Target, a YopX protein domain-containing protein from Maribacter sp.: MKSQELRIGNWVDFEYGETERTYGFETQIEDAEDLVQIEHGNMKCRAIPLTKEWLEKFGFVKKTHSYTKDRISIKEQRKGYYFYHTGMEIKYVHQVQNLYYALTNEELTLKDETVIKD
Starting binder, a nanobody (VHH), with residues numbered sequentially along the chain: QVQLQESGGGLVQAGSSLRLACAATGSISKIYNMGWYRQAPGKQRGMVAIIRSGVEPEYADSVKGRFTISRDNAKNTVYLQMNSLKPEDTATYYCHAIVRIRIGNPYKPMGYWGQGTQVTVSS

Predicted structure:
């Protein structure tokens, strides 16, 4: 993934090492340091595939062939998810976050999310 | 290097409460998450609770509503409040953290485990 696709708060699957093995963990990009290290190739991450479970966690409500939150509709078709107004395919969780931000100037949060204080 | 030290385990009766603590020490530049896992004899180690900054904690179904994870970032310490303990909660409880360190290979996140603390719940 290129850092140009990502913003602070985007959900990604980060790689971490433990002894001789490498694992993934899904989390949000926390700050600019994360973005710098991704850009430099020092931290590896993968995009998280978009699923109906993720859309529901973000508060999208299921319709017959779509998921809708506010005035944003994402069509569910045989081969993926598509933004209603343009037909653009949305493949990844961070892409739906960035689309929602671009259209509403608000960040998607997890439904019933509780902020954990330091 | 990074060390995780658990404390707070013990032998208690069913229905009792315990609070576990795990302190992370060493050259830590950032903590991505901390969590608790448990392993009963003859079983695989399983997730109990994970806490990340800015996100609701994640819990195993078997402990939801009874256990609460919290974190004190000033002390790099995570806690597990365990209420309404049951005999099936008996296990060794391990702290796990994913961190970046300031020395060595500081750019790659690394996972660390504590030594474990025993929790025994008698009926």
């Amino acid at each position: 993934m290129k850092s140009q696709e990502l913003r602070i708060g985007n959900w990604v699957d980060f790689e971490y090492g433990e002894t001789e093995r490498t694992y993934g963990f899904e989390t949000q990009i926390e700050d600019a340091e994360d973005l710098v290290q991704i850009e430099h190739g020092n931290m590896k991450c993968r995009a998280i595939p978009l699923t109906k479970e993720w859309l529901e966690k973000f508060g999208f409500v299921k319709k017959t062939h779509s998921y809708t939150k506010d005035r944003i509709s994402i069509k569910e078709q045989r081969k993926g998810y598509y933004f209603y107004h343009t037909g653009m395919e949305i493949k990844y969780v961070h892409q739906v976050q960035n689309l929602y931000y671009a259209l509403t100037n608000e960040e998607l949060t997890l439904k019933d999310e509780t902020v954990i204080k330091d | 290097q990074v060390q995780l030290q658990e404390s707070g385990g013990g032998l208690v009766q069913a229905g009792s409460s315990l609070r576990l603590a795990c302190a992370a020490t060493g050259s830590i530049s950032k903590i991505y998450n901390m969590g608790w896992y448990r392993q009963a004899p003859g079983k695989q180690r399983g997730m109990v609770a994970i806490i990340r900054s800015g996100v609701e904690p994640e819990y195993a179904d078997s402990v939801k509503g009874r256990f609460t994870i919290s974190r004190d970032n000033a002390k790099n310490t995570v806690y597990l409040q365990m209420n309404s303990l049951k005999p099936e909660d008996t296990a060794t409880y391990y702290c796990h953290a994913i961190v970046r360190i300031r020395i060595g290979n500081p750019y790659k996140p690394m996972g660390y485990w504590g030594q474990g603390t025993q929790v025994t719940v008698s009926s």

The structures and binding effects described here were all computed; none was measured in a laboratory.

## Candidate 1: K30Y and Y32V

This candidate carried two CDR1 substitutions, K30Y and Y32V, and was predicted to be strongly deleterious, so the starting nanobody remained the incumbent. In the incumbent, binder K30 formed modelled salt bridges with target D31 and D34, while Y32 packed on F25 and M43 and hydrogen-bonded to D34. With both residues replaced, the model gave no placement reliable enough to read new contacts from. A likely reason is the lost positive charge at position 30, which faced two target acids, but the pair was not tested separately.

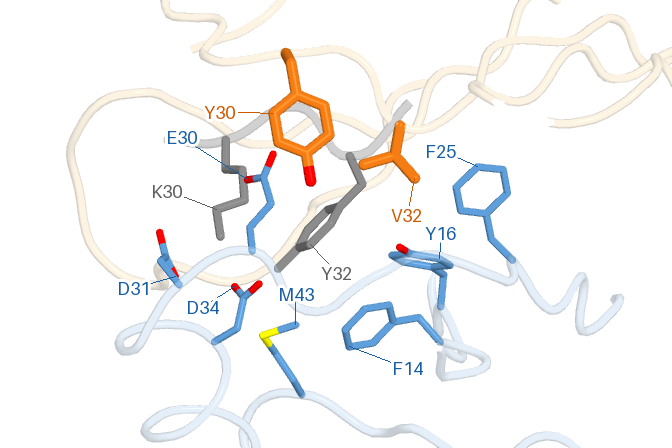
Close-up of K30Y and Y32V, with the old side chains in gray, the new ones in orange and target residues including F25, D31, D34 and M43 in blue. Each close-up shows one of several predicted models, with close polar atoms joined by dashes; some don't hold up in repeat predictions, and the text doesn't count them.

## Candidate 2: H96I and Y107I

Two CDR3 substitutions, H96I and Y107I, were combined here, and the candidate scored far below the incumbent, which was kept. H96 had packed on target Y16 and hydrogen-bonded to E18; Y107 had packed on Q37 and N42. The modelled complex was too uncertain to show what either isoleucine did. One plausible cause is polarity: an isoleucine side chain cannot hydrogen-bond, so H96I gave up that link to E18. The share of each substitution is unknown.

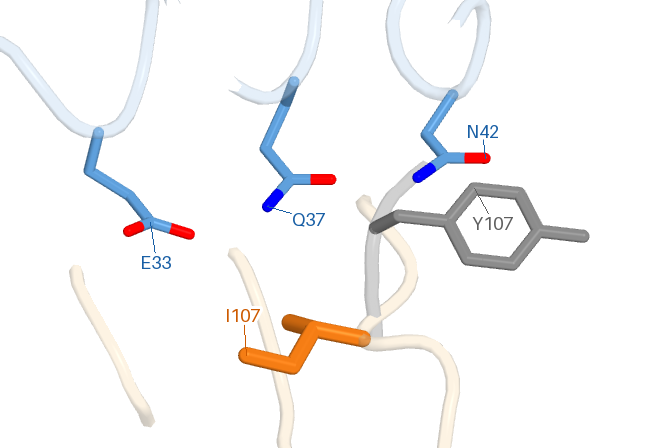
Close-up of Y107I, with the variant laid onto the earlier design's pose, near target residues E33, Q37 and N42.

## Candidate 3: E56T and G111H

The substitutions were E56T in CDR2 and G111H in CDR3. Predicted binding was much weaker, and the incumbent stood. E56 had packed on target T114, and the backbone of G111 had hydrogen-bonded with the backbone of G17. No trustworthy pose came back, so the fate of those contacts could not be followed. Histidine's bulk, introduced where glycine has no side chain at all, may have been the problem, though E56T could also have contributed.

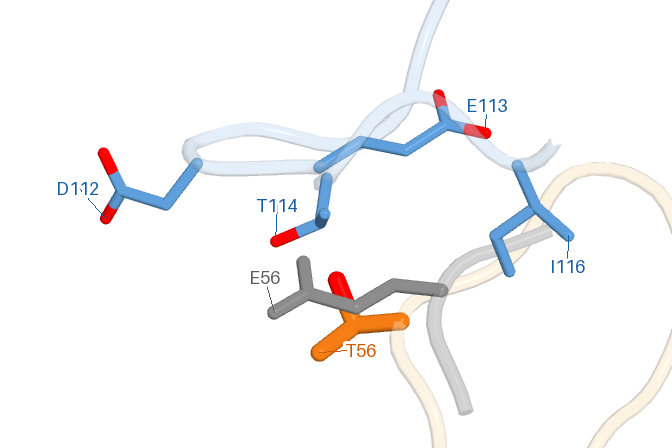
Close-up of E56T, with target residues D112, E113, T114 and I116.

## Candidate 4: P57G and P109R

P57G in CDR2 and P109R in CDR3 were together predicted to be neutral, and neither was carried forward. Position 57 had no steady target contact before or after. P109 had packed on target Y16 and M43 and shared a backbone hydrogen bond with G17; R109 kept all of these and also packed on F14 and F25. The binder shifted, however. R100 gained a salt bridge with D31, while K30 lost its bridge with D34, Y32 traded packing on M43 for packing on D34, and V55 came off W11. These gains and losses may have roughly cancelled.

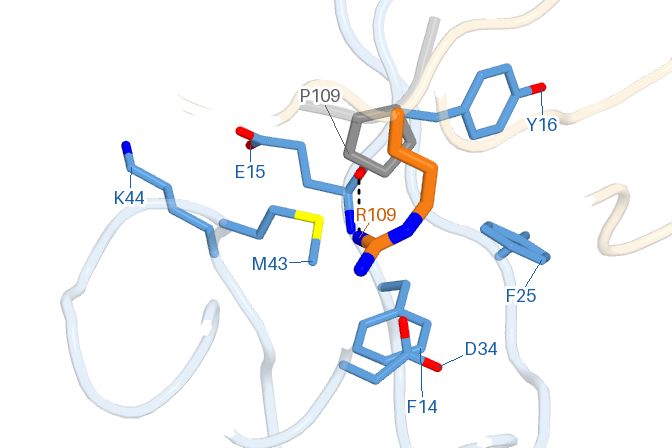
Close-up of P109R, with target residues including F14, Y16, F25 and M43.

## Candidate 5: I51D, S53G and K108F

This candidate combined I51D and S53G in CDR2 with K108F in CDR3 and ranked about level with the incumbent, which was retained. None of the three positions had been a strong contact. Residue 51 made no steady contact in either version, residue 53 only grazed target E30, and residue 108 went from lightly touching G17 and N42 to touching N42 alone. Elsewhere, R52 lost its hydrogen bond to the backbone of E26 and its packing on T27, while K30 packed on E30. The contacts do not explain why losing the R52 interactions carried no predicted penalty.

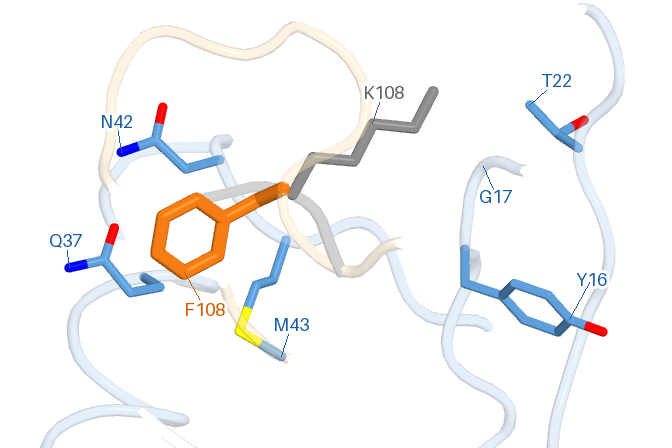
Close-up of K108F, with target residues including G17, Q37, N42 and M43.

## Candidate 6: Y32K, N33R and R52Q

With Y32K and N33R in CDR1 and R52Q in CDR2, this candidate was predicted to be beneficial, and all three substitutions were carried into a new incumbent. K32 still packed on target F25 but exchanged the packing on M43 and the hydrogen bond to D34 for a salt bridge with E30. R33 touched F25 and Y16 only lightly. Q52 kept the hydrogen bond to the backbone of E26 and the packing on T27, and added a hydrogen bond to T27. There were losses too: K30 with D34, R100 with E33, and P109 with M43. A positive charge at position 32 probably suited the acidic stretch containing E30, D31 and D34, but the three substitutions share the credit.

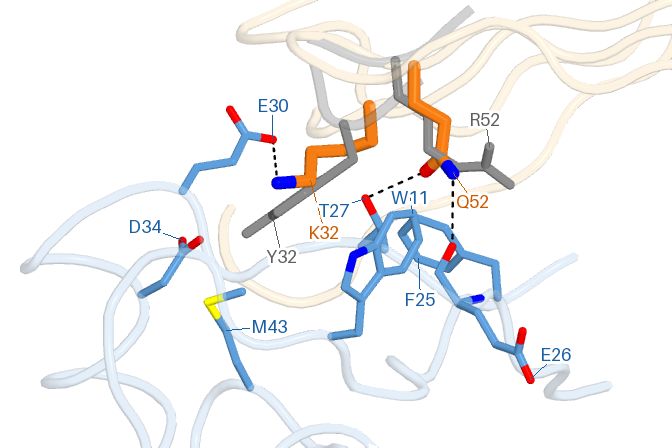
Close-up of Y32K and R52Q, with target residues including F25, E26, T27, E30 and D34.

## Candidate 7: E58K, M110D and G111A

E58K in CDR2 was joined by M110D and G111A in CDR3, and the result scored far below the incumbent, which did not change. K58 hydrogen-bonded to the backbone of target G24, where E58 had only brushed E113. M110 had packed on G17, but D110 made no steady contact. A111 packed on E18 without the backbone hydrogen bond to G17 that G111 had made. The pose also moved: R33 now packed on F25, but Q52 lost its hydrogen bond to T27, and Y107 left Q37 and N42. M110D may have hurt by adding a negative charge in a region that includes E18, although nothing here isolates it.

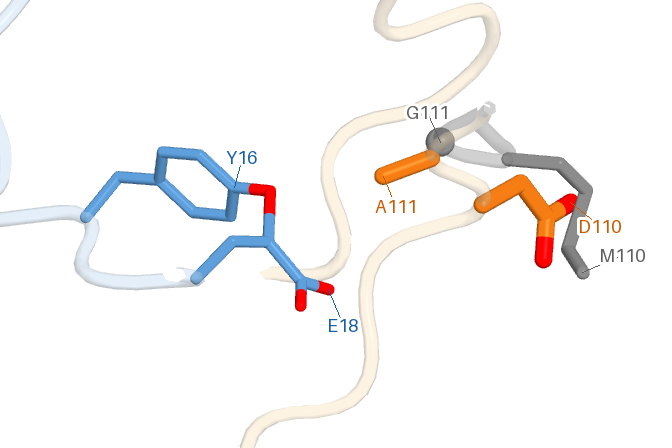
Close-up of M110D and G111A, with the old binder laid onto the new pose, beside target residues Y16 and E18.

## Candidate 8: P106D and G111A

The two CDR3 substitutions P106D and G111A made this candidate rank worse than the incumbent, which stayed in place. Locally, both looked favorable. D106 hydrogen-bonded to and packed on target N42, which P106 had not steadily contacted, and A111 kept the backbone hydrogen bond with G17 while packing on Y16 and E18. R100 also gained a salt bridge with D31 and packing on E33. Against this, H96 lost both its packing on Y16 and its hydrogen bond to E18, and K30 packed on E30 instead of forming a salt bridge with it. The loss of the H96 contacts may have outweighed the local gains.

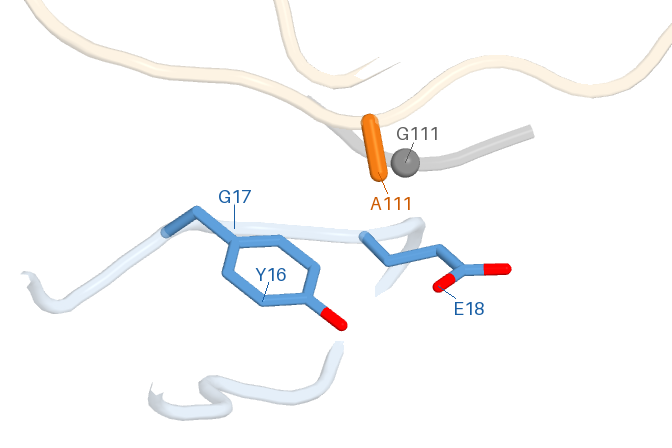
Close-up of G111A, with target residues Y16, G17 and E18.

## Candidate 9: P57A, Y59K and I98A

P57A and Y59K in CDR2, together with I98A in CDR3, were predicted to be strongly deleterious, and the incumbent was kept. P57 and Y59 had only skimmed target E113, whereas I98 had packed on the aromatic rings of Y16 and F25. The new complex could not be placed with confidence. I98A is the likelier culprit, because alanine is too small to cover as much of those rings as isoleucine, but the other two changes were never separated from it.

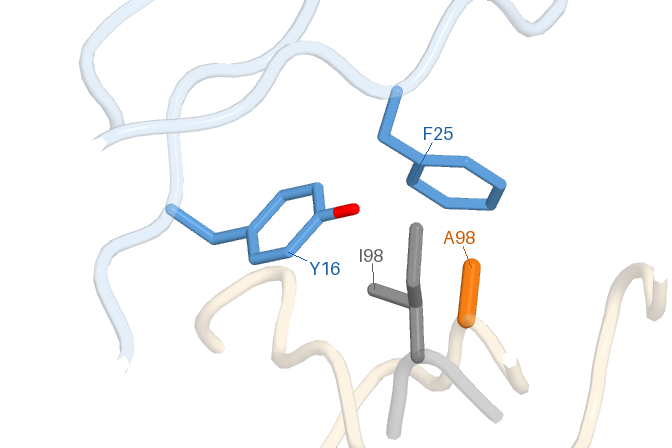
Close-up of I98A, with target residues Y16 and F25.

## Candidate 10: Q52L, I98V and Y112R

Predicted binding was far weaker when Q52L in CDR2 was combined with I98V and Y112R in CDR3, and the incumbent held. Q52 had hydrogen-bonded to the backbone of target E26 and to T27, and had packed on T27. I98 had packed on Y16 and F25, and Y112 had lightly touched E18. The replacements had no dependable modelled position. Leucine's side chain cannot hydrogen-bond, which would have cost the Q52 links, but blame cannot be divided among the three.

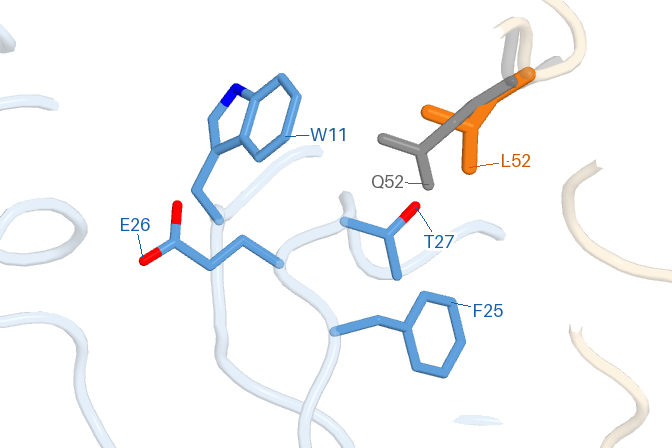
Close-up of Q52L, with the variant laid onto the earlier design's pose, near target residues W11, F25, E26 and T27.

## Candidate 11: P109L and G111A

The CDR3 pair P109L and G111A ranked better than the incumbent and replaced it, with both substitutions carried forward. P109 had packed on target F25 alone; L109 packed on F14, Y16, F25 and M43 and kept the backbone hydrogen bond with G17. A111 kept its own backbone hydrogen bond with G17 and packed on Y16 and E18. S53 gained a hydrogen bond to E30 and R100 a salt bridge with D31, while Q52 lost its hydrogen bonds to E26 and T27, and K30 packed on E30 in place of a salt bridge. Leucine's nonpolar side chain probably suited this largely nonpolar, aromatic patch, though G111A came with it.

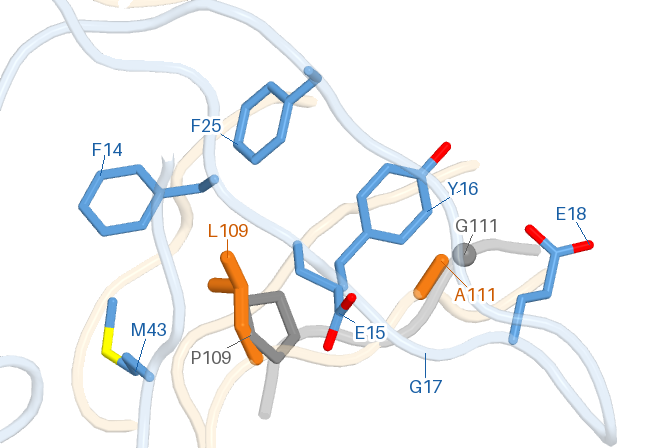
Close-up of P109L and G111A, with target residues including F14, Y16, G17, F25 and M43.

## Candidate 12: K32V, E58T and I98Y

K32V in CDR1, E58T in CDR2 and I98Y in CDR3 together scored far below the incumbent, which remained. K32 had packed on target F25 and formed salt bridges with E30 and D34, I98 had packed on Y16 and F25, and E58 had no steady contact. The prediction did not settle on a usable pose. Valine carries no charge, so K32V would have removed both salt bridges; I98Y may also have mattered.

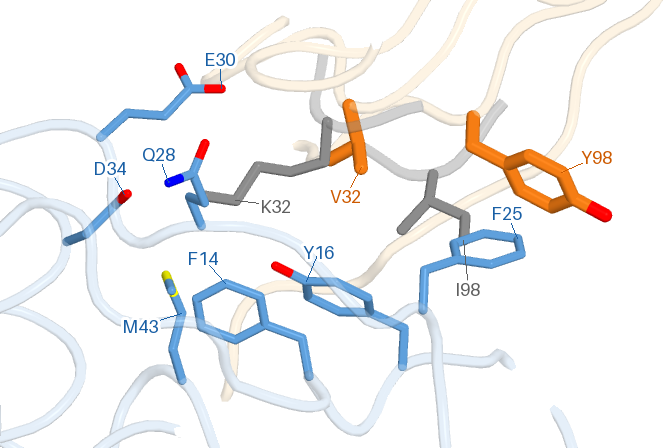
Close-up of K32V and I98Y, with target residues including Y16, F25, E30 and D34.

## Candidate 13: R100H and L109W

These two CDR3 substitutions, R100H and L109W, were predicted to be strongly deleterious, leaving the incumbent unchanged. R100 had formed salt bridges with target D31, E33 and D34 and packed on E33 and M43. L109 had packed on F14, Y16, F25 and M43. Neither new side chain could be located reliably. Histidine is mostly uncharged at neutral pH, so it would probably have answered the three acids less well than arginine, but L109W was not ruled out as a cause.

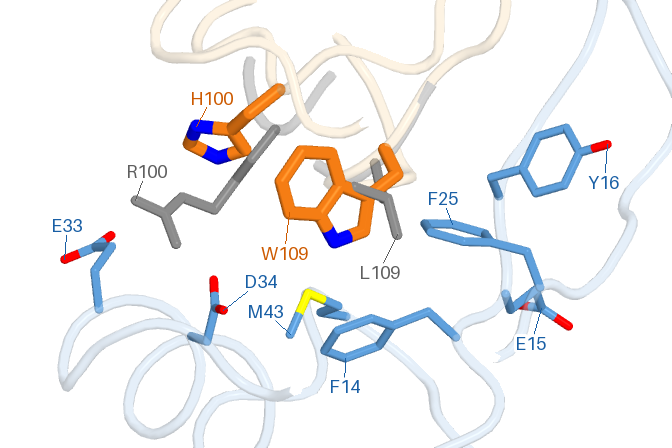
Close-up of R100H and L109W, with target residues including F14, F25, E33, D34 and M43.

## Candidate 14: Q52S, S53Y and M110K

Q52S and S53Y in CDR2 and M110K in CDR3 were predicted to be neutral overall, and none was adopted. Q52 had by now only light contacts with the target, and S52 had no steady ones. Y53 packed on Q28 and E30 where S53 had hydrogen-bonded to E30. K110 merely brushed Y16 and G17, where M110 had packed on G17. K30 gained a salt bridge with D31 and E56 packed on E113, while L109 lost F25. The small trades may have balanced out.

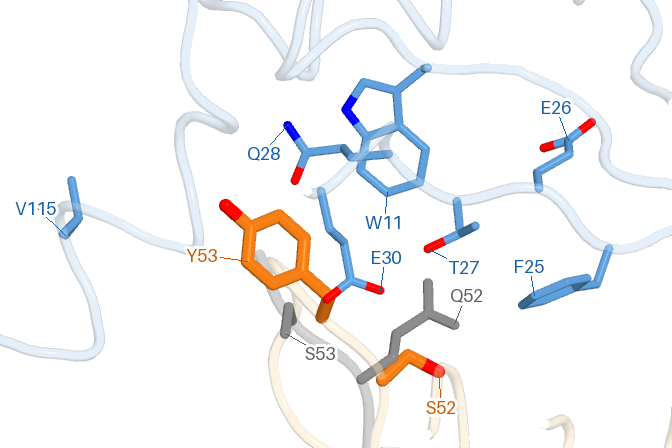
Close-up of Q52S and S53Y, with target residues including T27, Q28 and E30.

## Candidate 15: E56L, E58K and P106D

With E56L and E58K in CDR2 and P106D in CDR3, this candidate was predicted to bind more strongly than the incumbent, and it took over with all three substitutions. E56 had packed on target D112 despite their like charges. L56 instead packed on E113, T114 and V115, and its backbone hydrogen-bonded with the backbones of T114 and I116. K58 packed on V115, I116 and D118 and formed a salt bridge with D118, where E58 had made no steady contact. D106 hydrogen-bonded to and packed on N42, which P106 had only grazed. I50 also gained packing on I116 and D118, and K30 a salt bridge with D31, while S53 lost its hydrogen bond to E30. Removing two negative charges near the target's acidic tail probably helped, but the three changes were not separated.

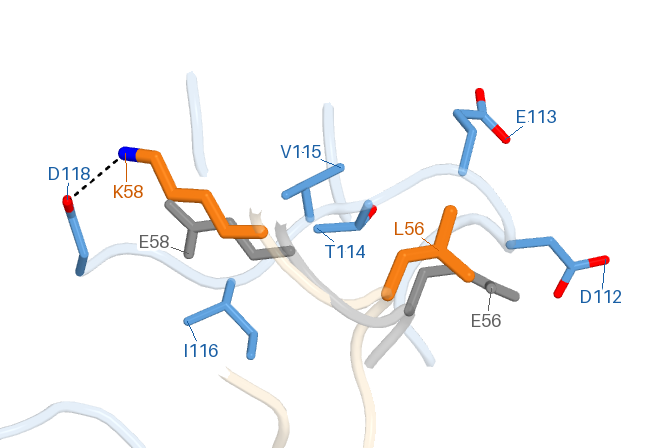
Close-up of E56L and E58K, with target residues D112, E113, T114, V115, I116 and D118.

## Candidate 16: I98V and L109D

The CDR3 substitutions I98V and L109D ranked far worse than the incumbent, which was retained. I98 had packed on target Y16 and F25, and L109 on F14, Y16, F25 and M43. The model offered no convincing placement for the altered loop. A charged aspartate is a poor match for that mostly nonpolar patch, which probably accounts for much of the drop, though I98V was tested alongside it.

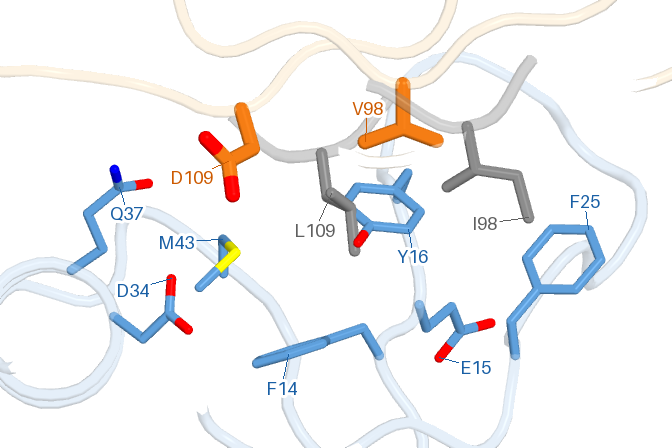
Close-up of I98V and L109D, with target residues including F14, Y16, F25 and M43.

## Candidate 17: I50R, R100Y and L109F

I50R in CDR2, with R100Y and L109F in CDR3, gave far weaker predicted binding, and the incumbent was kept. This time the contacts could be read. R50 formed a salt bridge with target D118 but lost the packing of I50 on I116 and D118. Y100 hydrogen-bonded to Q37 and packed on Q37 and M43, but gave up R100's salt bridges with D31 and D34 and its packing on E33. F109 kept every listed contact of L109. Losing the positive charge at position 100 may explain part of the fall, but the contacts do not clearly account for its size.

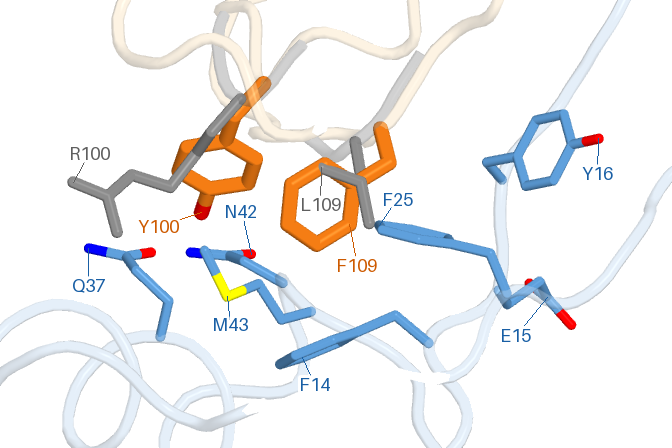
Close-up of R100Y and L109F, with target residues including F14, Y16, F25, Q37 and M43.

## The overall best design

The best design was candidate 15, which was predicted to bind far more strongly than the starting nanobody. It differed by Y32K, N33R, R52Q, E56L, E58K, P106D, P109L and G111A.

Final binder: QVQLQESGGGLVQAGSSLRLACAATGSISKIKRMGWYRQAPGKQRGMVAIIQSGVLPKYADSVKGRFTISRDNAKNTVYLQMNSLKPEDTATYYCHAIVRIRIGNDYKLMAYWGQGTQVTVSS

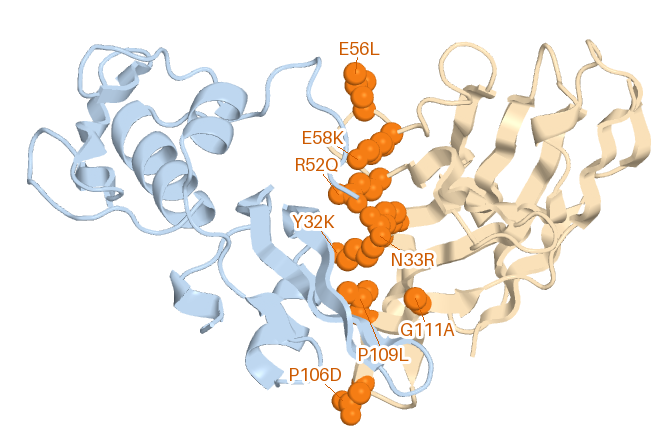
The whole final complex, with the target in pale blue, the binder in pale orange and the side chains that differ from the start as orange spheres.

## What this target wants from a binder

The predictions favor positive charge opposite the target's acids. K30, K32 and R100 faced E30, D31 and D34, and every candidate that replaced K30 or R100, or put valine at 32, fell far behind, always with other substitutions present. K58 reached D118 in the best design, although E58K also appeared in a failed combination.

The patch formed by F14, Y16, F25 and M43 favored a nonpolar side chain of moderate size at 109. Leucine was part of an improvement and arginine of a neutral result, while tryptophan, aspartate and phenylalanine appeared only in much worse candidates. I98 is best left alone: alanine, valine and tyrosine all came with large losses, none tested alone.

Near T114 to I116, leucine at 56 looked favorable, as did keeping I50. Beside G17, position 111 seemed to want a small residue. Alanine had mixed results but belongs to the best design, whereas histidine came with a large loss. D106 was also context-dependent, appearing in one worse and one better candidate. Position 52 accepted glutamine, and serine in a neutral set, but leucine appeared only in a failure. H96 and Y107 are safer kept, on the evidence of one joint test.

Above all, the predictions advise against removing positive charge opposite the acids, or placing negative charge against the nonpolar patch.